# Mutating a nanobody against ribonuclease VapC

The starting design is a nanobody that sits against VapC, a ribonuclease from an Actinomycetes bacterium, using all three of its CDR loops. Structures and binding effects here are model predictions, and experiments might show something different.

Target sequence: MLESVLLDSSAVIAFYNSGDKHHKKIVADISQTSAKFLISTITLTESMVAAFKVSEKESERMLQELTRGFEPFIEVTSQIAMAAAKLRAKTGLATPDAIISASASATGAMLWTFDKALAKAHNGSRLIGS

Starting nanobody: QVQLVESGGGSVQAGGSLRLSCAASGYINSIFYMAWFRQAPGKGDERVAVIFIGPGAPNYADSVKGRFTISQDNAKNTVYLQMNSLKPEDTALYYCASYAKRGGYRNIYNWGQGTQVTVSS

Computed backbone of the complex, before any changes:
């Protein structure tokens, strides 16, 4: 069975931006792993913001790229939303991070993140870049 | 349903260069990355370079870093491997592969037939 990895938003943004300080690290890590890579629809939101600021044509292009890499996207179901609320209440994580953590748990995926606080709060995570 | 055809192999003296090509056809829009592998006589397969088709981001095995460059020409659906400063240890059958992600747990690899590279002392 192929292992599943859920990427947080910063990892996805770094993957598509060669100027990001984490770009080479995330490219290397993804290339070295035989896994199904997943993203939450909250990460779709966060990754698309810059493209919409540029143009409608750029947003269409970026959505095609995210679709190529990560479809199907993991929806924020009511069950995931409830799990994220409990996690945020317990840990103080920002809501997007809590949703990402809950999404990784719901899918059985390992969470990959550059964020130390998220890595510490989420059981079964990999801190990229440490 | 991706077909991959390699070309550009041959014989070269140590220190020389070769450029391999891998032309892709069929259902290419779903390809996540393409890669070059090599199989030397009596050894297992080694993935020497990979390129993610969207961002065009490459990654290399340590054995070839600084000597090999992978690149893409998306208009021609072709990936290249520029091999410089070749060593006899680089002698191998070189073949390309495509990897496509599909929903669920299905990952689809397609493989080319390969092109021989021989590096003489």

Residues are numbered sequentially along each chain, not by an antibody scheme. The binder's Phe32 (CDR1) and Phe52 (CDR2) cover a hydrophobic helical patch around target Phe15 and Ile30. Nearby, binder Pro55 lies on target Phe15 and Tyr16, and binder Ala57 on target Val27. The binder's Arg47 and Asn59 hydrogen-bond to target Ser31, while CDR3 reaches the target strand carrying Lys36 and Phe37. Each candidate is made from and compared with the reference, the best design so far.

## G104N

What happens when Gly104 in CDR3 becomes asparagine?

Result: Predicted affinity falls, and the starting design remains the reference. The glycine's backbone hydrogen-bonds to target Lys36, whereas the candidate cannot be placed reliably. Glycine allows tight approaches and unusual backbone angles, either of which this loop may need.

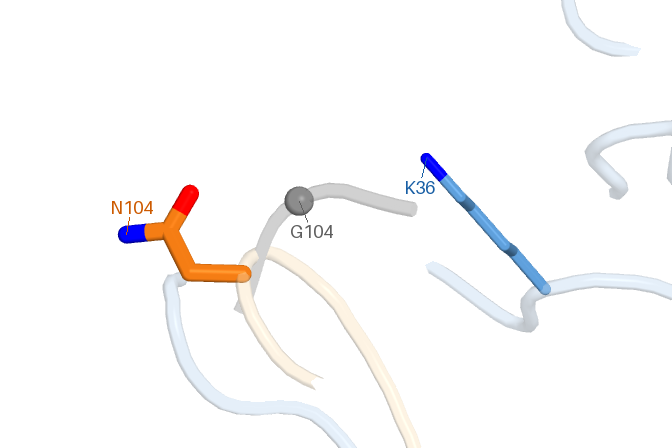
G104N beside target Lys36, with the old residue in gray, the new side chain in orange and the target in blue. Here and below, any dashes link polar atoms that lie close in one sampled model; some don't hold up in repeat predictions, and the text doesn't count them.

## K101N

How does the design fare with asparagine in place of Lys101 in CDR3?

Result: The modelled interface improves, and K101N is carried forward. Asparagine keeps the lysine's hydrogen bonds to the backbone of target Phe37 and Gly69, though in this model it no longer rests against Phe37. Binder Phe32 gains contact with target Phe70. A shorter, neutral side chain may supply the same bonds while letting the neighbouring ring settle closer.

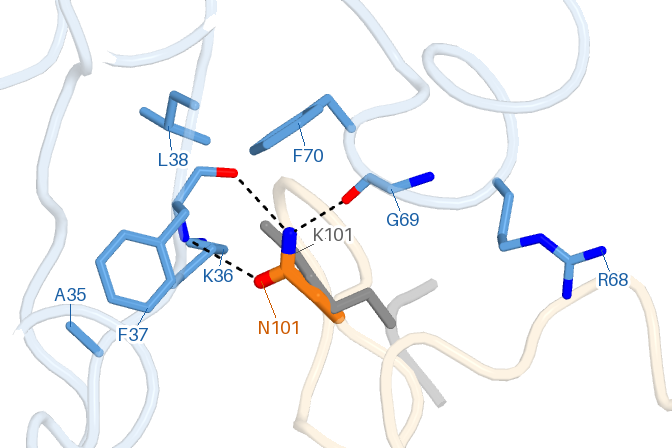
K101N among target residues including Phe37, Gly69 and Phe70.

## S30A, F52I and N59D

What follows from combining S30A in CDR1 with F52I and N59D in CDR2?

Result: The candidate is far less likely to bind, by the model, and is dropped. In the reference, binder Phe52 covers target Phe15, Val27, Ile30 and Ser31, binder Asn59 hydrogen-bonds to that serine, and binder Ser30 only grazes target Arg68. No dependable pose emerges afterwards. Isoleucine may be too small to replace the ring, but the new charge at position 59 could also matter.

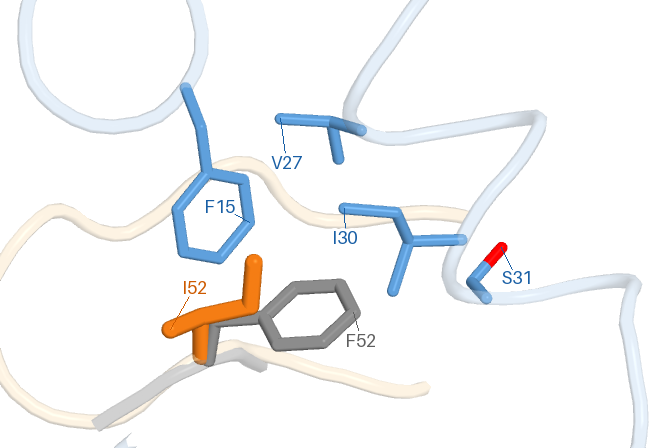
F52I laid onto the reference pose, with target Phe15, Val27, Ile30 and Ser31.

## F52W, I53W and G104E

What do tryptophans at CDR2 positions 52 and 53 do alongside G104E in CDR3?

Result: The predicted effect is strongly negative, so the reference stands. Binder Phe52 already lies against the helical patch and Ile53 against target Arg68, so larger rings may crowd both sites. The glycine near target Lys36 is lost too. With the candidate's placement uncertain, these causes cannot be separated.

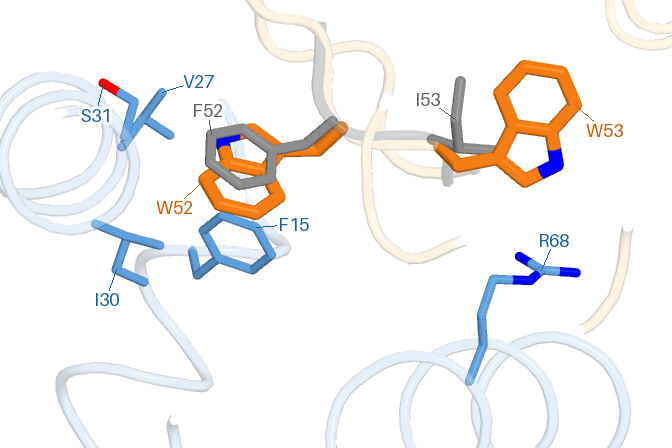
F52W and I53W with target Phe15, Val27, Ile30, Ser31 and Arg68.

## F52D, Y99T and G104R

How does F52D in CDR2 perform with Y99T and G104R in CDR3?

Result: Predicted affinity falls sharply, and none is kept. The model finds no convincing arrangement for the complex. Aspartate puts a charge where phenylalanine covered hydrophobic target residues, which is usually costly. Binder Tyr99 and Gly104 only brush target Ala35 and Lys36, respectively, but their replacement may contribute.

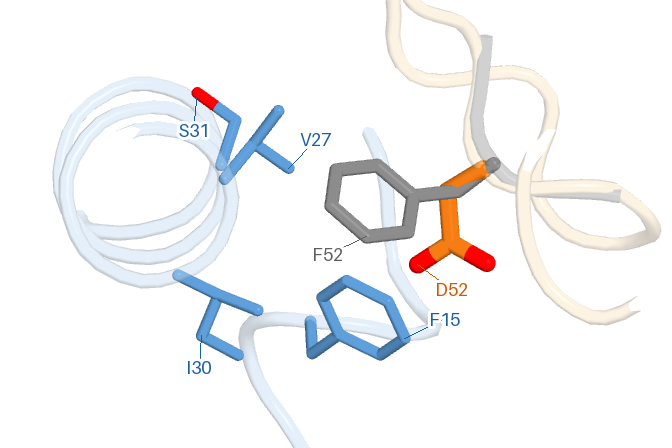
F52D laid onto the reference pose, with target Phe15, Val27, Ile30 and Ser31.

## I108P

What is the effect of proline in place of Ile108 in CDR3?

Result: Predicted affinity rises greatly, and I108P joins K101N in the reference. Neither residue at position 108 touches the target consistently, and binder Asn59 loses its hydrogen bond to target Ser31, so the contacts do not explain the gain. Proline restricts the backbone and might hold CDR3 in a suitable shape.

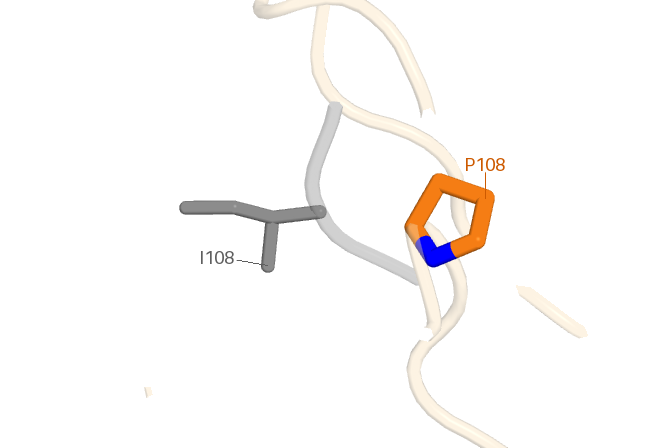
I108P with the old binder laid onto the new pose and no target residue close enough to draw.

## F32Y

What does adding a hydroxyl to Phe32 in CDR1 do?

Result: The modelled interface deteriorates greatly, and phenylalanine stays. It contacts target Phe15, Ile30, Gly69 and Phe70, whereas tyrosine keeps Ile30 and Gly69 but loses the aromatic partners. This hydrophobic site probably has little room for a hydroxyl, or cannot repay the cost of removing it from water.

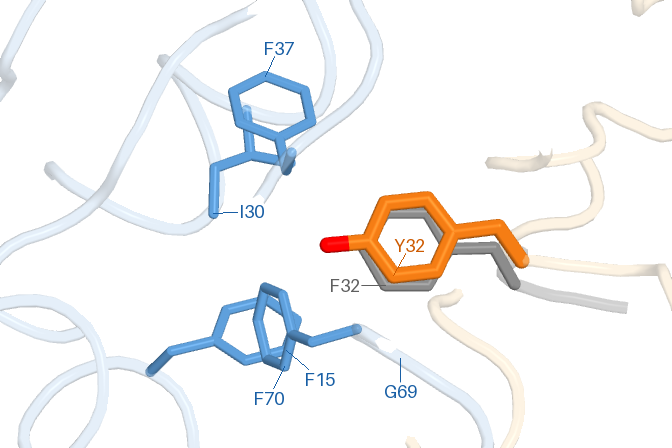
F32Y with target Phe15, Ile30, Phe37, Gly69 and Phe70.

## Y33T, I53V and N101P

How does a candidate with Y33T, I53V and N101P, one in each CDR, compare?

Result: It is far inferior by the score and is set aside. Binder Tyr33 and Ile53 make only light contact in the reference, but Asn101 hydrogen-bonds to the backbone of target Phe37 and Gly69. Proline cannot donate hydrogen bonds, making N101P a plausible cause, though it is not tested alone and the new pose is unreliable.

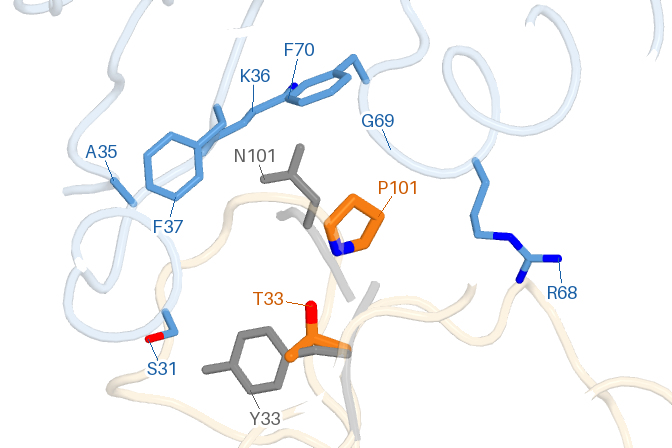
N101P and Y33T laid onto the reference pose, with target residues including Ser31, Phe37 and Gly69.

## I28Y, G54S and A57S

What comes of I28Y in CDR1 together with serines at CDR2 positions 54 and 57?

Result: The predicted effect is negative, leaving the reference unchanged. Binder Tyr28 gains a backbone hydrogen bond to target Arg68, Ser54 bonds to target Glu65, and Ser57 bonds to target His23 while staying against Val27. These added contacts do not explain the loss. Such bonds may simply fail to outweigh those the same groups make with water.

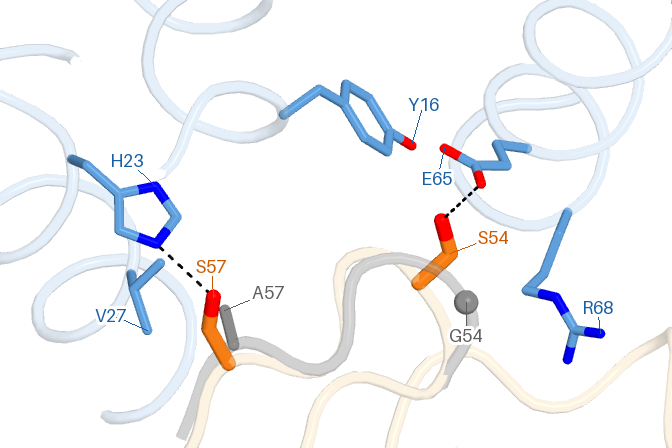
G54S and A57S with target Tyr16, His23, Val27, Glu65 and Arg68.

## G103A

Does adding a methyl group to Gly103 in CDR3 matter?

Result: By the model, the candidate is less likely to bind, so glycine is retained. It lightly touches target Leu2, Ser34, Ala35 and Lys36, while alanine lies against target Pro72 instead. The change of neighbours suggests that even a small side chain redirects the loop.

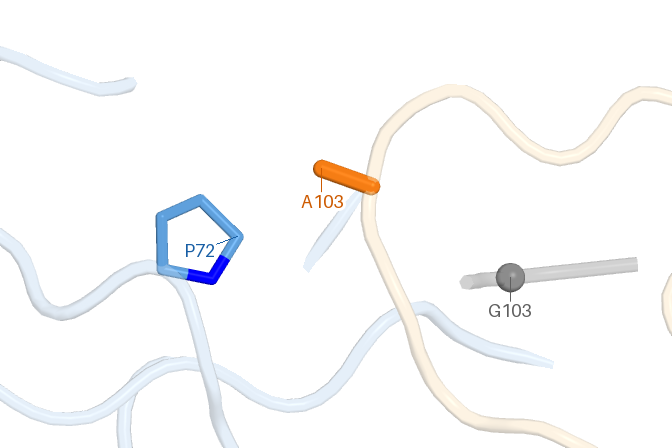
G103A near target Pro72, with the old binder laid onto the new pose.

## I31F, F32I and F52R

What happens with I31F and F32I in CDR1 plus F52R in CDR2?

Result: Predicted affinity drops steeply, and the reference holds. Binder Ile31 only skims target Arg68, but Phe32 and Phe52 together cover target Phe15 and Ile30. The candidate has no trustworthy pose. Exchanging those rings for a smaller branched group and a charged one probably dismantles the hydrophobic centre of the interface.

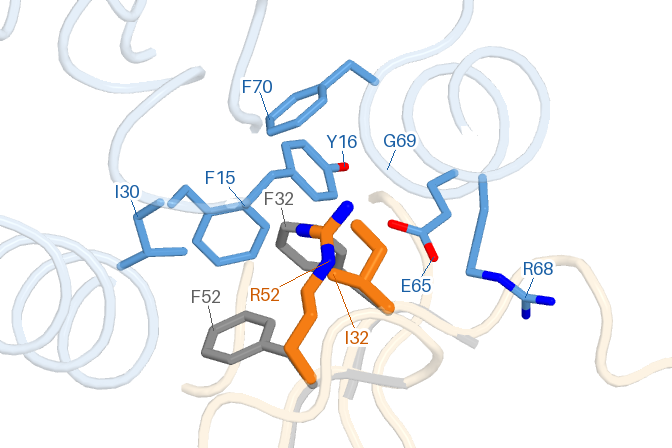
F52R and F32I laid onto the reference pose, with target residues including Phe15, Ile30 and Phe70.

## N29S, A57I and Y105V

What happens with N29S in CDR1, A57I in CDR2 and Y105V in CDR3?

Result: The candidate is superior by the score, and all three mutations enter the reference. Where binder Ala57 met only target Val27, isoleucine also reaches Phe15, Tyr16 and His23, although binder Pro55 loses contact with Phe15. Binder positions 29 and 105 have at most faint contact before and after. Fuller hydrophobic packing by Ile57 is the likeliest explanation, but no candidate isolates it.

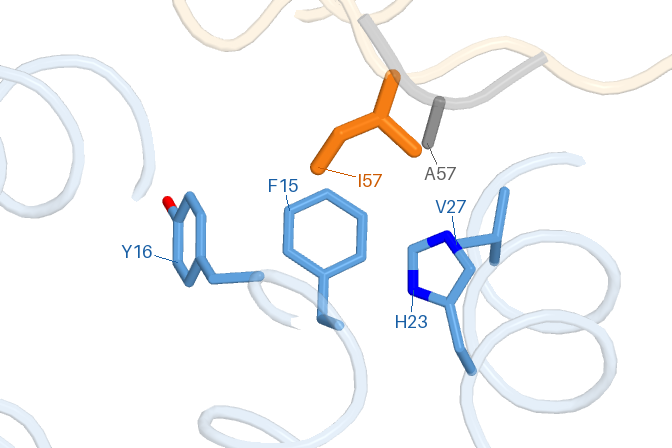
A57I with target Phe15, Tyr16, His23 and Val27.

## R102F

How does phenylalanine serve in place of Arg102 in CDR3?

Result: The modelled interface deteriorates, so arginine remains. It grazes target Ala35 and Lys36, and phenylalanine grazes only Lys36. These slight contacts explain little, though a ring with nothing to bury itself against may suit the position less than a charged group.

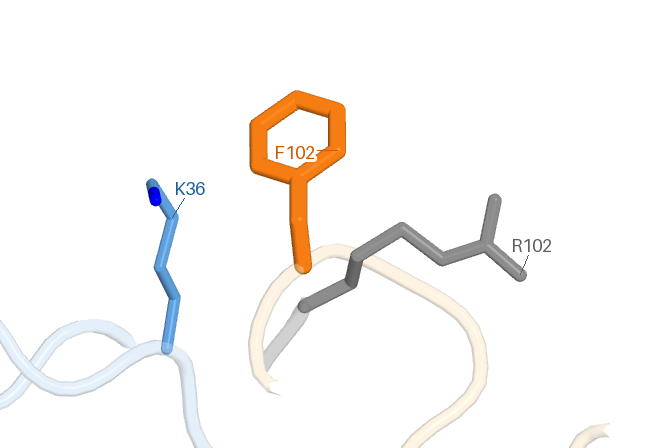
R102F beside target Lys36.

## G104Y

What does tyrosine do at CDR3 position 104?

Result: Predicted affinity falls, and the mutation is discarded. Glycine brushes the target's N-terminus, whereas tyrosine brushes target Lys36. The loss comes despite new contacts elsewhere, including a salt bridge from binder Arg102 to target Glu71 and a hydrogen bond from binder Tyr109 to target Ser34. Together with G104N, this suggests a need for glycine's small size or flexibility.

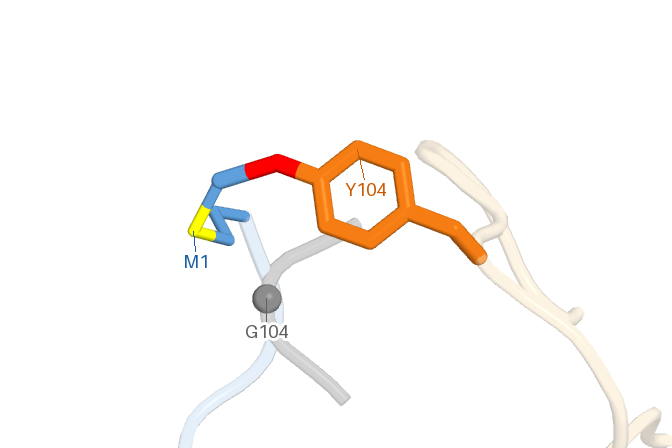
G104Y near target Met1, with the old binder laid onto the new pose.

## Y33F, G54N and I57G

How does Y33F in CDR1 fare with G54N and I57G in CDR2?

Result: This combination is inferior by the score and is not kept. Binder Tyr33 rests on target Ser31 and hydrogen-bonds to its backbone, while phenylalanine makes no lasting contact. Gly57 gives up the isoleucine's broad packing, and Asn54 comes to lie against target Glu65. The pose shifts, with binder Phe32 trading target Ile30 for Phe15. Losing either the hydroxyl or the isoleucine could be responsible.

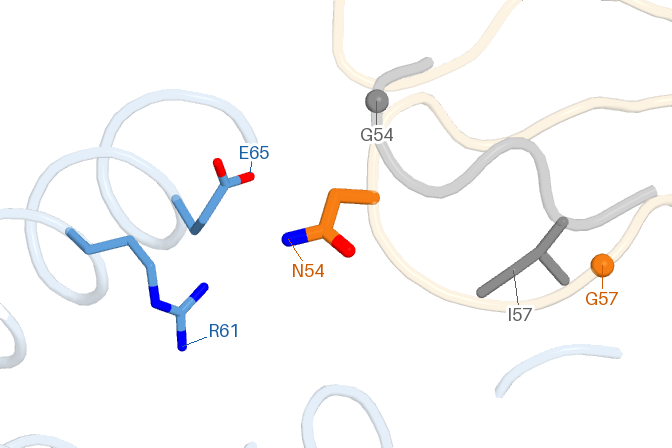
I57G and G54N with target Arg61 and Glu65, the old binder laid onto the new pose.

## P58T

What changes when Pro58 in CDR2 becomes threonine?

Result: Predicted affinity is about the same, and the reference keeps proline. Either residue only skims target Val27. Elsewhere, binder Pro108 gains contact with target Leu2, and binder Arg47 loses a hydrogen bond to target Ser31. The position seems peripheral enough to tolerate this swap.

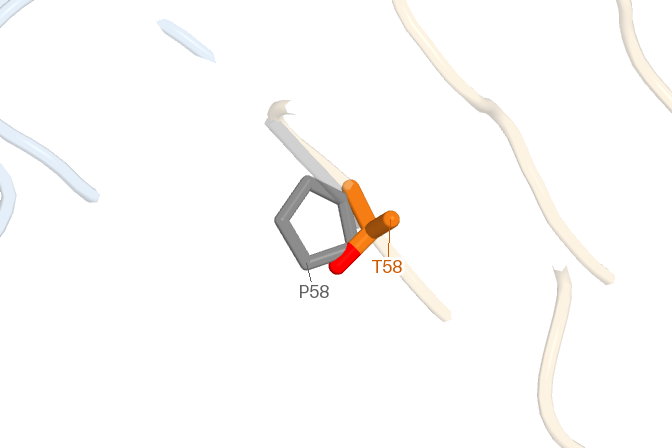
P58T, with no target residue close enough to draw.

## I28T, S29Y and G103I

What is the effect of I28T and S29Y in CDR1 with G103I in CDR3?

Result: The model rates the candidate much less likely to bind, and the reference stays. The new CDR1 residues scarcely reach target Arg68, while Ile103 presses against target Lys36 and Leu38 in place of glycine's light contacts. The pose shifts, and binder Tyr33 and Arg47 lose hydrogen bonds to target Ser31. Bulk at position 103 may push the binder out of place, consistent with G103A.

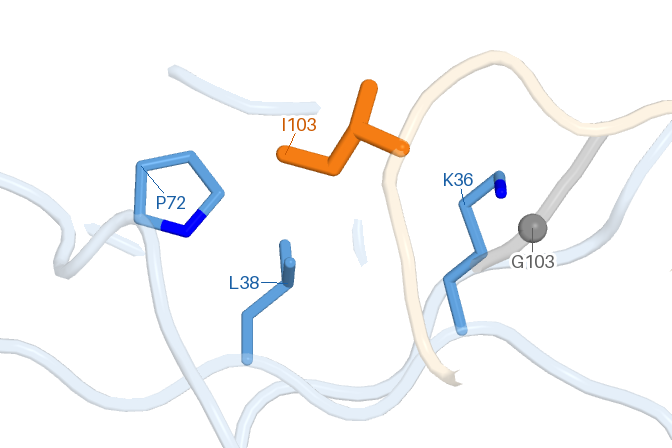
G103I with target Lys36, Leu38 and Pro72, the old binder laid onto the new pose.

## What this target wants from a binder

The best design carries N29S, A57I, K101N, Y105V and I108P. Its predicted affinity is far higher than the starting design's, and its interface is modelled with confidence.

Final nanobody: QVQLVESGGGSVQAGGSLRLSCAASGYISSIFYMAWFRQAPGKGDERVAVIFIGPGIPNYADSVKGRFTISQDNAKNTVYLQMNSLKPEDTALYYCASYANRGGVRNPYNWGQGTQVTVSS

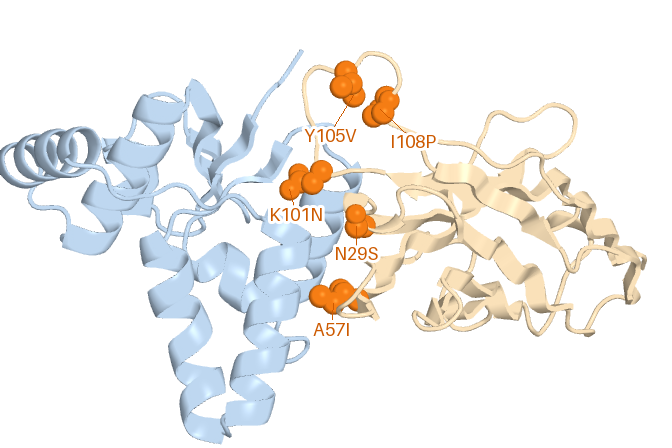
The final complex, with the target pale blue, the binder pale orange and side chains that differ from the start as orange spheres.

The predictions favor phenylalanine at binder positions 32 and 52, covering the patch formed by target Phe15, Ile30 and Phe70. Even tyrosine is costly at 32, and every candidate that replaces Phe52 fares far worse, though always with other mutations present. A hydrophobic side chain such as Ile57 appears to extend this cover toward target Tyr16 and His23.

Around that centre, they favor polar groups that meet the target's backbone: binder Asn101 at target Phe37 and Gly69, binder Tyr33 and framework Arg47 at target Ser31, and binder Tyr99 at target Ala35. In CDR3 they favor glycine at 103 and 104 and proline at 108, probably for loop shape.

By the model, the things to avoid are polar or charged groups in the hydrophobic centre, side chains on those CDR3 glycines, and phenylalanine at 102. Extra hydrogen bonds or salt bridges at the rim do not by themselves mean higher predicted affinity.